# Reshaping a nanobody against a Haloferacaceae response regulator

The starting design was a 121-residue nanobody, modelled against a response regulator receiver domain-containing protein from Haloferacaceae. It lay across a target helix, with its CDR3 loop reaching over to a neighbouring strand. Every structure and binding outcome here came from prediction, not measurement.

Target sequence: MAEDPPTVLVVEDEEAVVEAYAMWLSDVADVRTATGGREALQLVDGDVDAVLLDRRMPDLSGDETLAEIRERGFDCRVAMVTAVDPAVDVDGVNASFDTYLTKPVTKEEIVDAVGELLERPIRDGADGG

Starting nanobody: QVQLQESGGGLVQPGGSLRLSCAASGRTPSKYAASWFRQAPGKEREFVAVASSSGGSTFYADSVQGRFTVSRDDAKNTVYLQMNSLKPEDTAVYYCAILQRDPSYIAKFYWGQGTQVTVSA

Structure prediction before any mutation:
Amino acid sequence: MAEDPPTVLVVEDEEAVVEAYAMWLSDVADVRTATGGREALQLVDGDVDAVLLDRRMPDLSGDETLAEIRERGFDCRVAMVTAVDPAVDVDGVNASFDTYLTKPVTKEEIVDAVGELLERPIRDGADGG
Amino acid sequence: QVQLQESGGGLVQPGGSLRLSCAASGRTPSKYAASWFRQAPGKEREFVAVASSSGGSTFYADSVQGRFTVSRDDAKNTVYLQMNSLKPEDTAVYYCAILQRDPSYIAKFYWGQGTQVTVSA
């Protein structure tokens, strides 16, 4: 039948940035937003298809957040969004992010990354009629 | 429902300045992020700036960083975009948008109708 839009969790400690990312995805996804790793862990569940996860966050880092997501048994696709080279120190956490984006990012890069993470067009017409 | 109306667009010479306003009316959310987007002829709509829902931070596209300033007056439910050092490539229809994050953290989005900015010698 019709496909529902994907659910994307955006995690970024700077409120304006997380809100910008959410606005960029507004046409293509149901968006959840978190401004930290601990808040992200409150919002991740089996309905989340993809996570855009900032690496450097003050309370719980992106790496620590990803490790906890995987420990809880969630298989959602994850893009790490980072100002630094992701090859640096991806240790101990079962380096299971699926891709990365280097800041600064554009709307087009964010939308394209979600589509690639999910291996599908994210502008699906949900109900063909 | 909330309605957004932009104003302040017009024709300006390169290097000039304009200040856009976006008035929110109707059932305006008490807490919202305020953003500006723009669309030039034949191009996709692109992000310009956002002022966070708490009012504590802003974020800008690289192309306008240092030249544009987003601000808001919550008492008037009005969002502003100060555009300085304007260039021909800033020519576009500018749209105001707001994002409401409800208690379930699911985002809701509302868009204005747009105002034309033309930068031409």

Residues are numbered sequentially along each chain, not by an antibody scheme. In the binder's CDR2, S53 and S54 hydrogen bonded to target E15, and S53 also to target E19. Binder F37, F47, F59 and F109 covered a largely nonpolar stretch including target A20, M23 and W24. Binder R101 and A107 hydrogen bonded to the target strand at T33 and V31 respectively, while framework R45 formed a salt bridge with target D27.

## Variant 1: S35E

When the binder took on S35E, its predicted engagement with the target was impaired. Both the serine and the glutamate at this CDR1 position rested against target M23. The substitution probably put a charge beside a nonpolar side chain without providing a partner for it, and it was not kept.

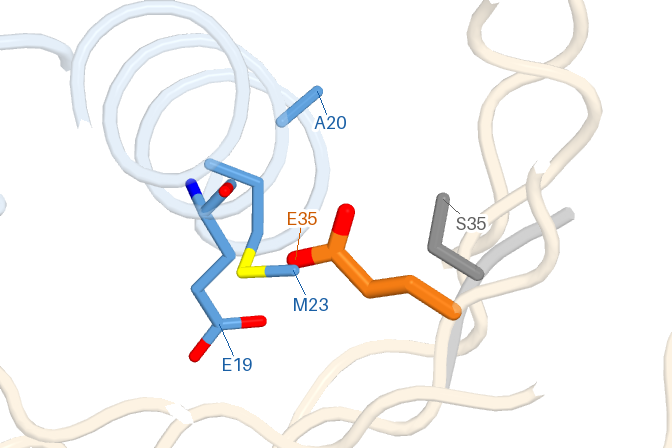
Binder S35E near target E19, A20 and M23, with the old side chain in gray, the new one in orange and target residues in blue. Dashes in these pictures mark polar contacts in a single prediction; the description keeps to bonds found in a majority of the models.

## Variant 2: I98V/L99T

Where I98V/L99T was made, predicted affinity fell steeply. In the starting CDR3, I98 had only grazed target M23, while L99 lay against target E19. The variant could not be placed reliably on the target. Shortening both side chains may have removed useful packing, though their effects could not be separated.

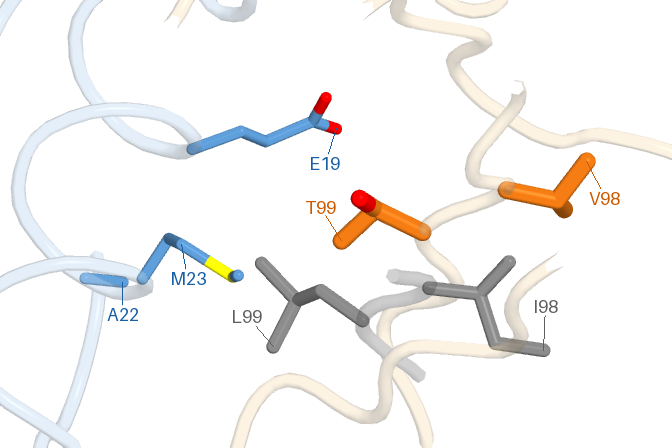
Binder I98V/L99T beside target E19, A22 and M23.

## Variant 3: F59H/F109W

The modelled interaction of the F59H/F109W variant lost a great deal of strength against the working design. Binder F59 in CDR2 had covered target A16, V17, A20 and W24, and F109 in CDR3 had met target A22, M23 and S26. No dependable arrangement emerged afterwards. The more polar histidine, the bulkier tryptophan or both could have been responsible.

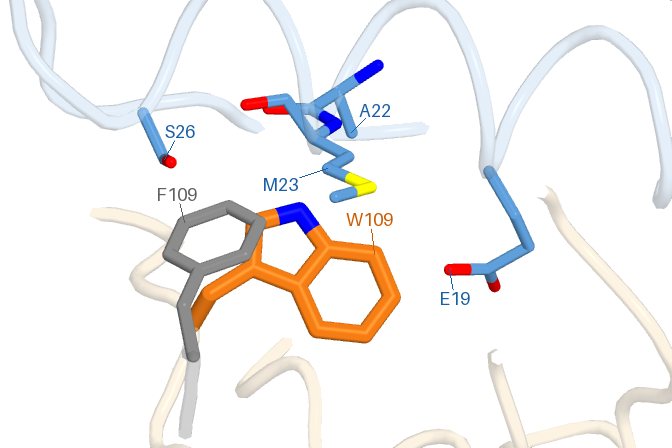
Binder F109W with target E19, A22, M23 and S26.

## Variant 4: L99A

For L99A, the computed interface was worse than that of the working design. The CDR3 leucine had leaned on target E19, whereas the alanine touched target M23. Alanine offers only a methyl group, so it probably filled the space over the helix less well. Leucine stayed.

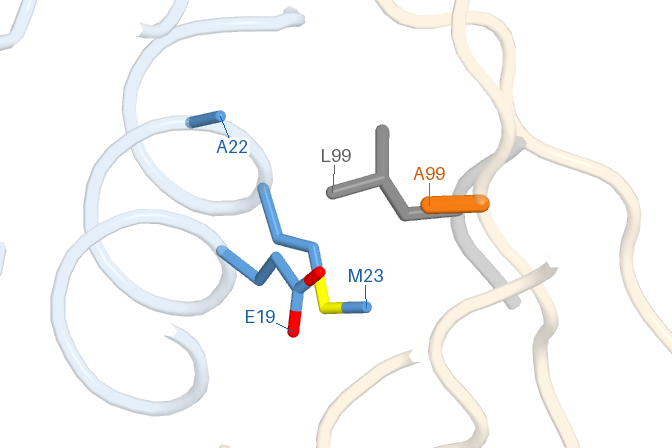
Binder L99A alongside target E19, A22 and M23.

## Variant 5: S52G

With S52G in place, the nanobody was expected to bind far more weakly. This CDR2 serine had nestled against target E15 and A16, and the glycine version found no convincing position. Glycine removes the side chain and frees the backbone, which may have loosened the loop carrying the neighbouring hydrogen bonds.

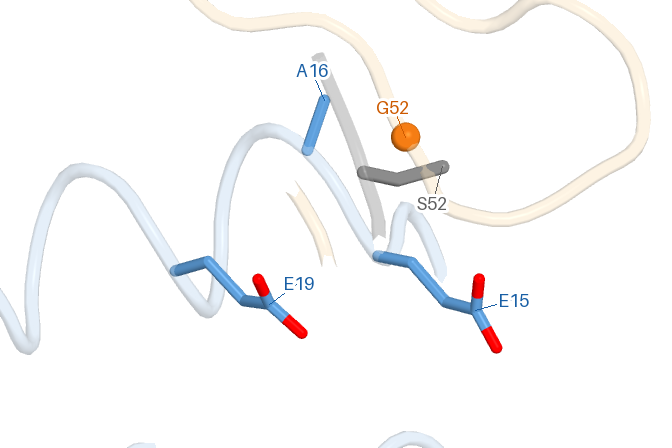
Binder S52G next to target E15, A16 and E19.

## Variant 6: S53D

Carrying S53D, the modelled complex appeared much less stable than the working design. Binder S53 had hydrogen bonded to target E15 and E19, and the variant gave no trustworthy structure. A charged aspartate cannot donate hydrogen bonds as a hydroxyl does, and it would probably repel both glutamates.

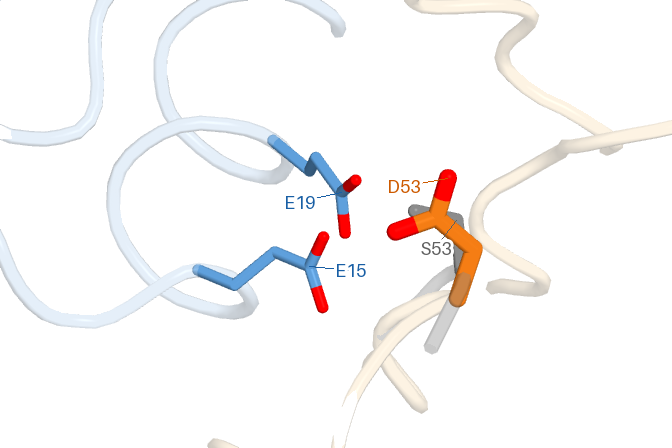
The S53D variant laid onto the earlier design's pose, with target E15 and E19.

## Variant 7: S53D/L99I

Once the binder took on S53D/L99I, its predicted engagement was severely impaired. The variant had no reliable placement, leaving the fate of the old contacts with target E15 and E19 unclear. S53D had been damaging alone, and isoleucine at binder position 99 did not rescue it. The starting sequence remained the working design.

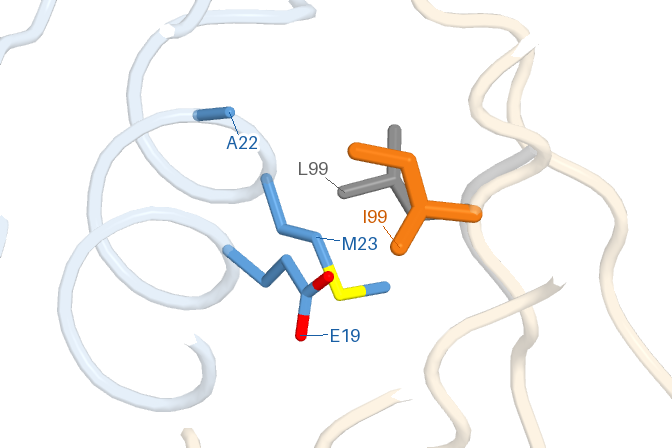
Binder L99I near target E19, A22 and M23.

## Variant 8: P29G/Y105G

Where P29G/Y105G was made, predicted affinity climbed. In CDR3, Y105 had rested on target E39 and L43, while the new glycine made a backbone-to-backbone hydrogen bond with target T33. Its flexibility may have let the loop settle against the strand. Position 29 in CDR1 had no lasting target contact before or after, but neither substitution was tested alone. Both entered the working design.

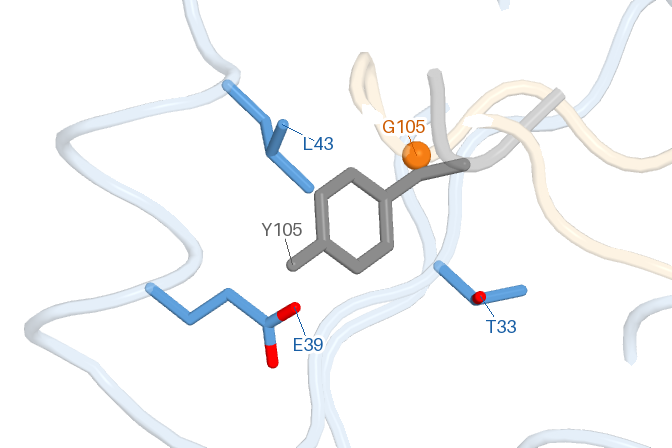
Binder Y105G with target T33, E39 and L43.

## Variant 9: A51T/S52N

The A51T/S52N variant made a far weaker predicted interaction than the new working design. In CDR2, A51 had just brushed target E19, and S52 had sat against target E15 and A16. The variant could not be positioned with confidence. The larger side chains may have crowded a loop lying close to the helix, and neither was kept.

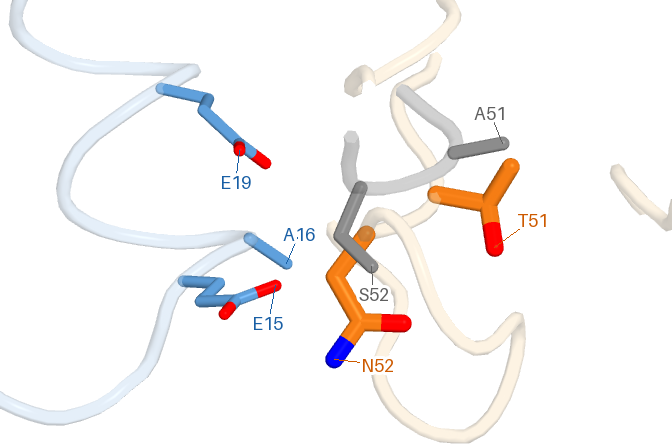
Binder A51T/S52N beside target E15, A16 and E19.

## Variant 10: F109T

For F109T, the computed interface was better than that of the working design. The CDR3 phenylalanine had pressed against target A22, M23 and S26, whereas threonine only skimmed the last two. Binder L99 gained packing with target A22, and binder A107 lost its packing with target V31.

Removing the ring may have let CDR3 sit more comfortably, although the contacts alone did not clearly explain the gain. F109T was carried forward with P29G/Y105G.

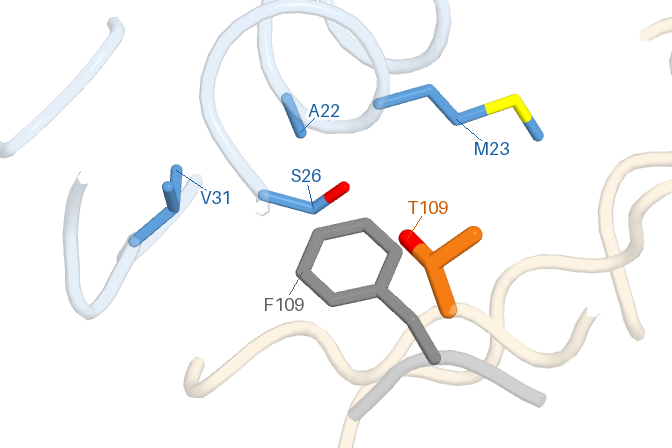
Binder F109T among target A22, M23, S26 and V31.

## Variant 11: A33V

With A33V in place, the nanobody was predicted to bind much less well. The CDR1 alanine had touched target E19, and valine reached target M23 too, but binder S54 lost its backbone hydrogen bond to target E15. The branched side chain may have acted as a wedge, adding local contact while nudging CDR2 out of position.

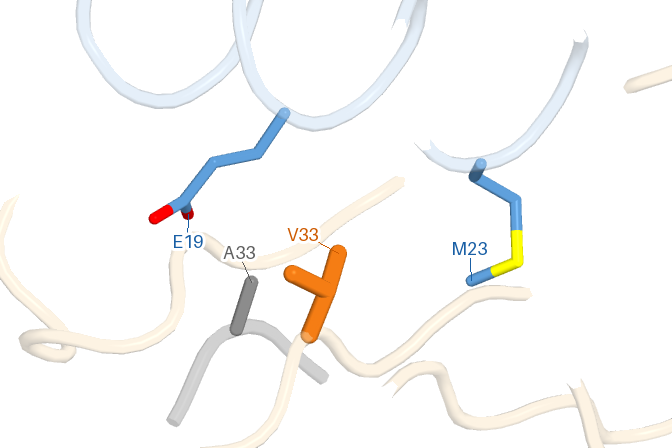
Binder A33V next to target E19 and M23.

## Variant 12: S53L/L99N

Carrying S53L/L99N, the modelled complex looked far less stable than the working design. Leucine at binder position 53 merely lay against target E19, where serine had hydrogen bonded to both E15 and E19. Binder L99 had by now been covering target A22 and M23; asparagine kept the M23 contact and hydrogen bonded to E19.

Elsewhere, binder R101 switched its salt bridge from target E39 to E19, binder I106 met target D30, and binder S54 lost its backbone bond to target E15. The new contacts apparently could not make up for those lost, though neither substitution could be singled out.

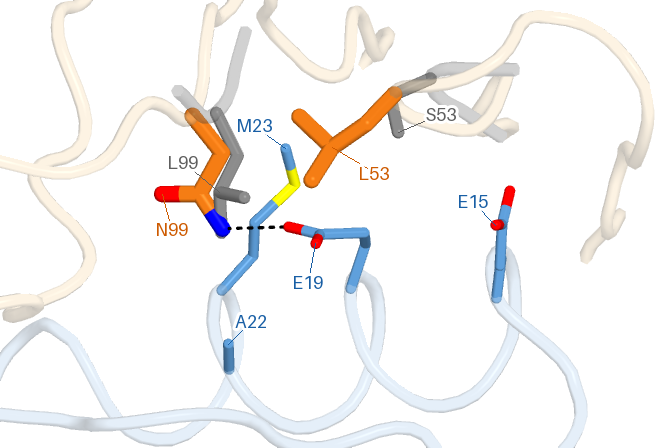
Binder S53L/L99N with target E15, E19, A22 and M23.

## Variant 13: S35M/S104Y

When the binder took on S35M/S104Y, its expected engagement weakened. Methionine in CDR1 kept the serine's contact with target M23 and added E19. Tyrosine in CDR3 lightly touched target R32 as well as L43, which the serine had grazed. Binder T109 and W111 also settled against target M23. The extra contact did not help, perhaps because the space around that methionine became crowded.

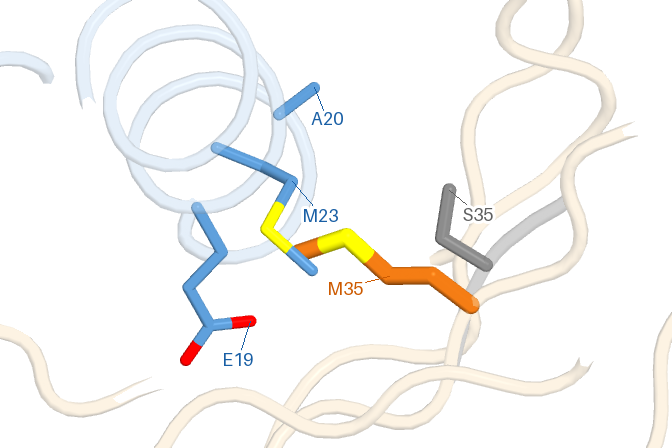
Binder S35M near target E19, A20 and M23.

## Variant 14: T109I

Where T109I was made, predicted affinity declined. Isoleucine made fuller contact with target M23 and S26 than threonine had, and binder I106 picked up target D30. As with the original phenylalanine, a larger nonpolar group touched more and fared worse, suggesting that this site suited something small or polar. Threonine stayed.

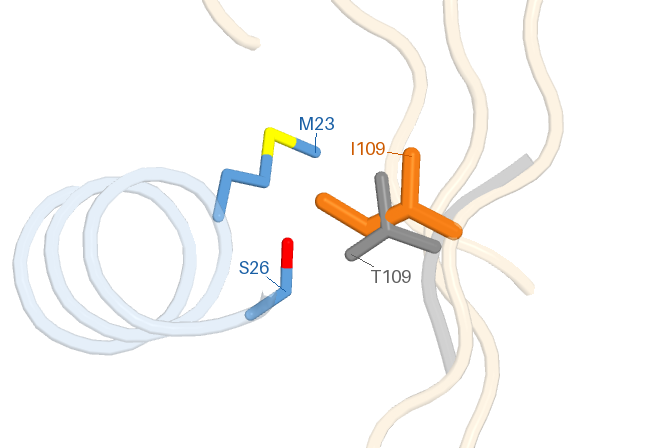
Binder T109I beside target M23 and S26.

## Variant 15: Q100E/I106T

The modelled interaction of the Q100E/I106T variant kept about the strength of the working design. In CDR3, position 100 made no persistent target contact as either residue, and position 106 stayed in glancing contact with target V31 and R32. Both probably lay too far toward the margin to matter much. The pair was not adopted.

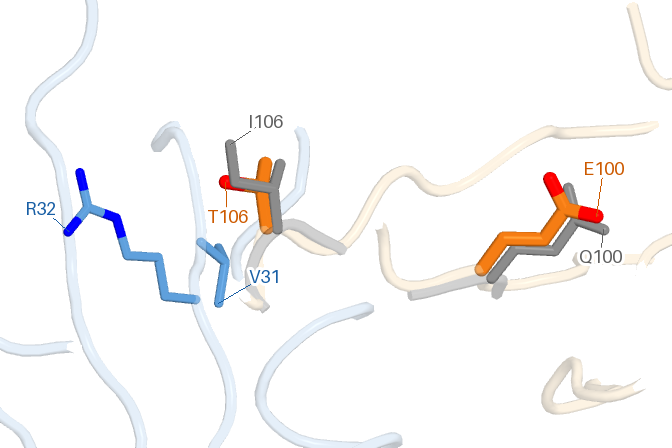
Binder Q100E/I106T with target V31 and R32.

## Variant 16: S52K

For S52K, the computed interface was far worse than that of the working design. Binder S52 had been hydrogen bonding to target E15 while fitting against E15 and A16, and the lysine variant had no credible placement. A positive charge might seem attractive near glutamates, but lysine was probably too long for this close approach.

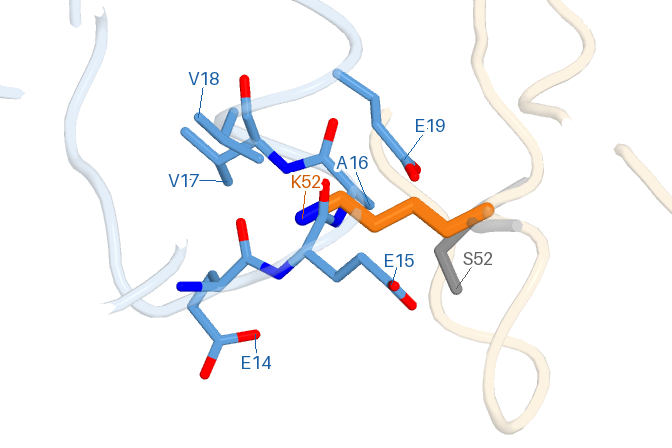
The S52K variant laid onto the earlier design's pose, with target E14, E15, A16, V17, V18 and E19.

## The final design: P29G/Y105G/F109T

The best design carried P29G/Y105G/F109T, and its predicted binding was far better than that of the starting nanobody, with a confidently modelled interface.

Final nanobody: QVQLQESGGGLVQPGGSLRLSCAASGRTGSKYAASWFRQAPGKEREFVAVASSSGGSTFYADSVQGRFTVSRDDAKNTVYLQMNSLKPEDTAVYYCAILQRDPSGIAKTYWGQGTQVTVSA

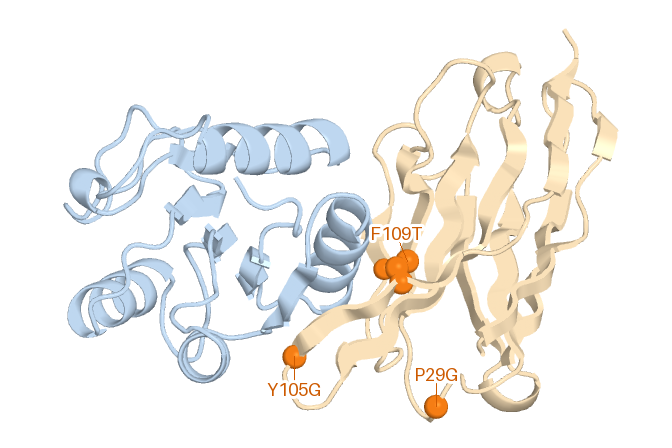
The whole final complex, with the target in pale blue, the binder in pale orange and side chains that differ from the start as orange spheres.

## What this target wants from a binder

At target E15 and E19, the predictions favored small hydrogen bond donors, supplied by binder S52, S53 and S54. Every variant that altered position 52 or 53 fared far worse.

Along the rest of the helix, binder F37, F47 and F59 provided aromatic cover for the patch formed by target A16, V17, A20, M23 and W24, although none was varied alone. Binder L99 covered target A22 and M23, and no variant replacing it matched leucine. Nearby, the predictions preferred small side chains: alanine at binder position 33, serine at 35 and threonine at 109.

At the strand, they favored a CDR3 that bonded through its backbone, with binder G105 paired to target T33 and binder A107 to target V31. Binder R101 added hydrogen bonds to target T33 and a salt bridge to target E39.

The predictions argued against acidic residues at binder positions 35 and 53, against removing or enlarging the serine side chain at 52, and against extra bulk around target M23, where more contact repeatedly came with weaker computed binding.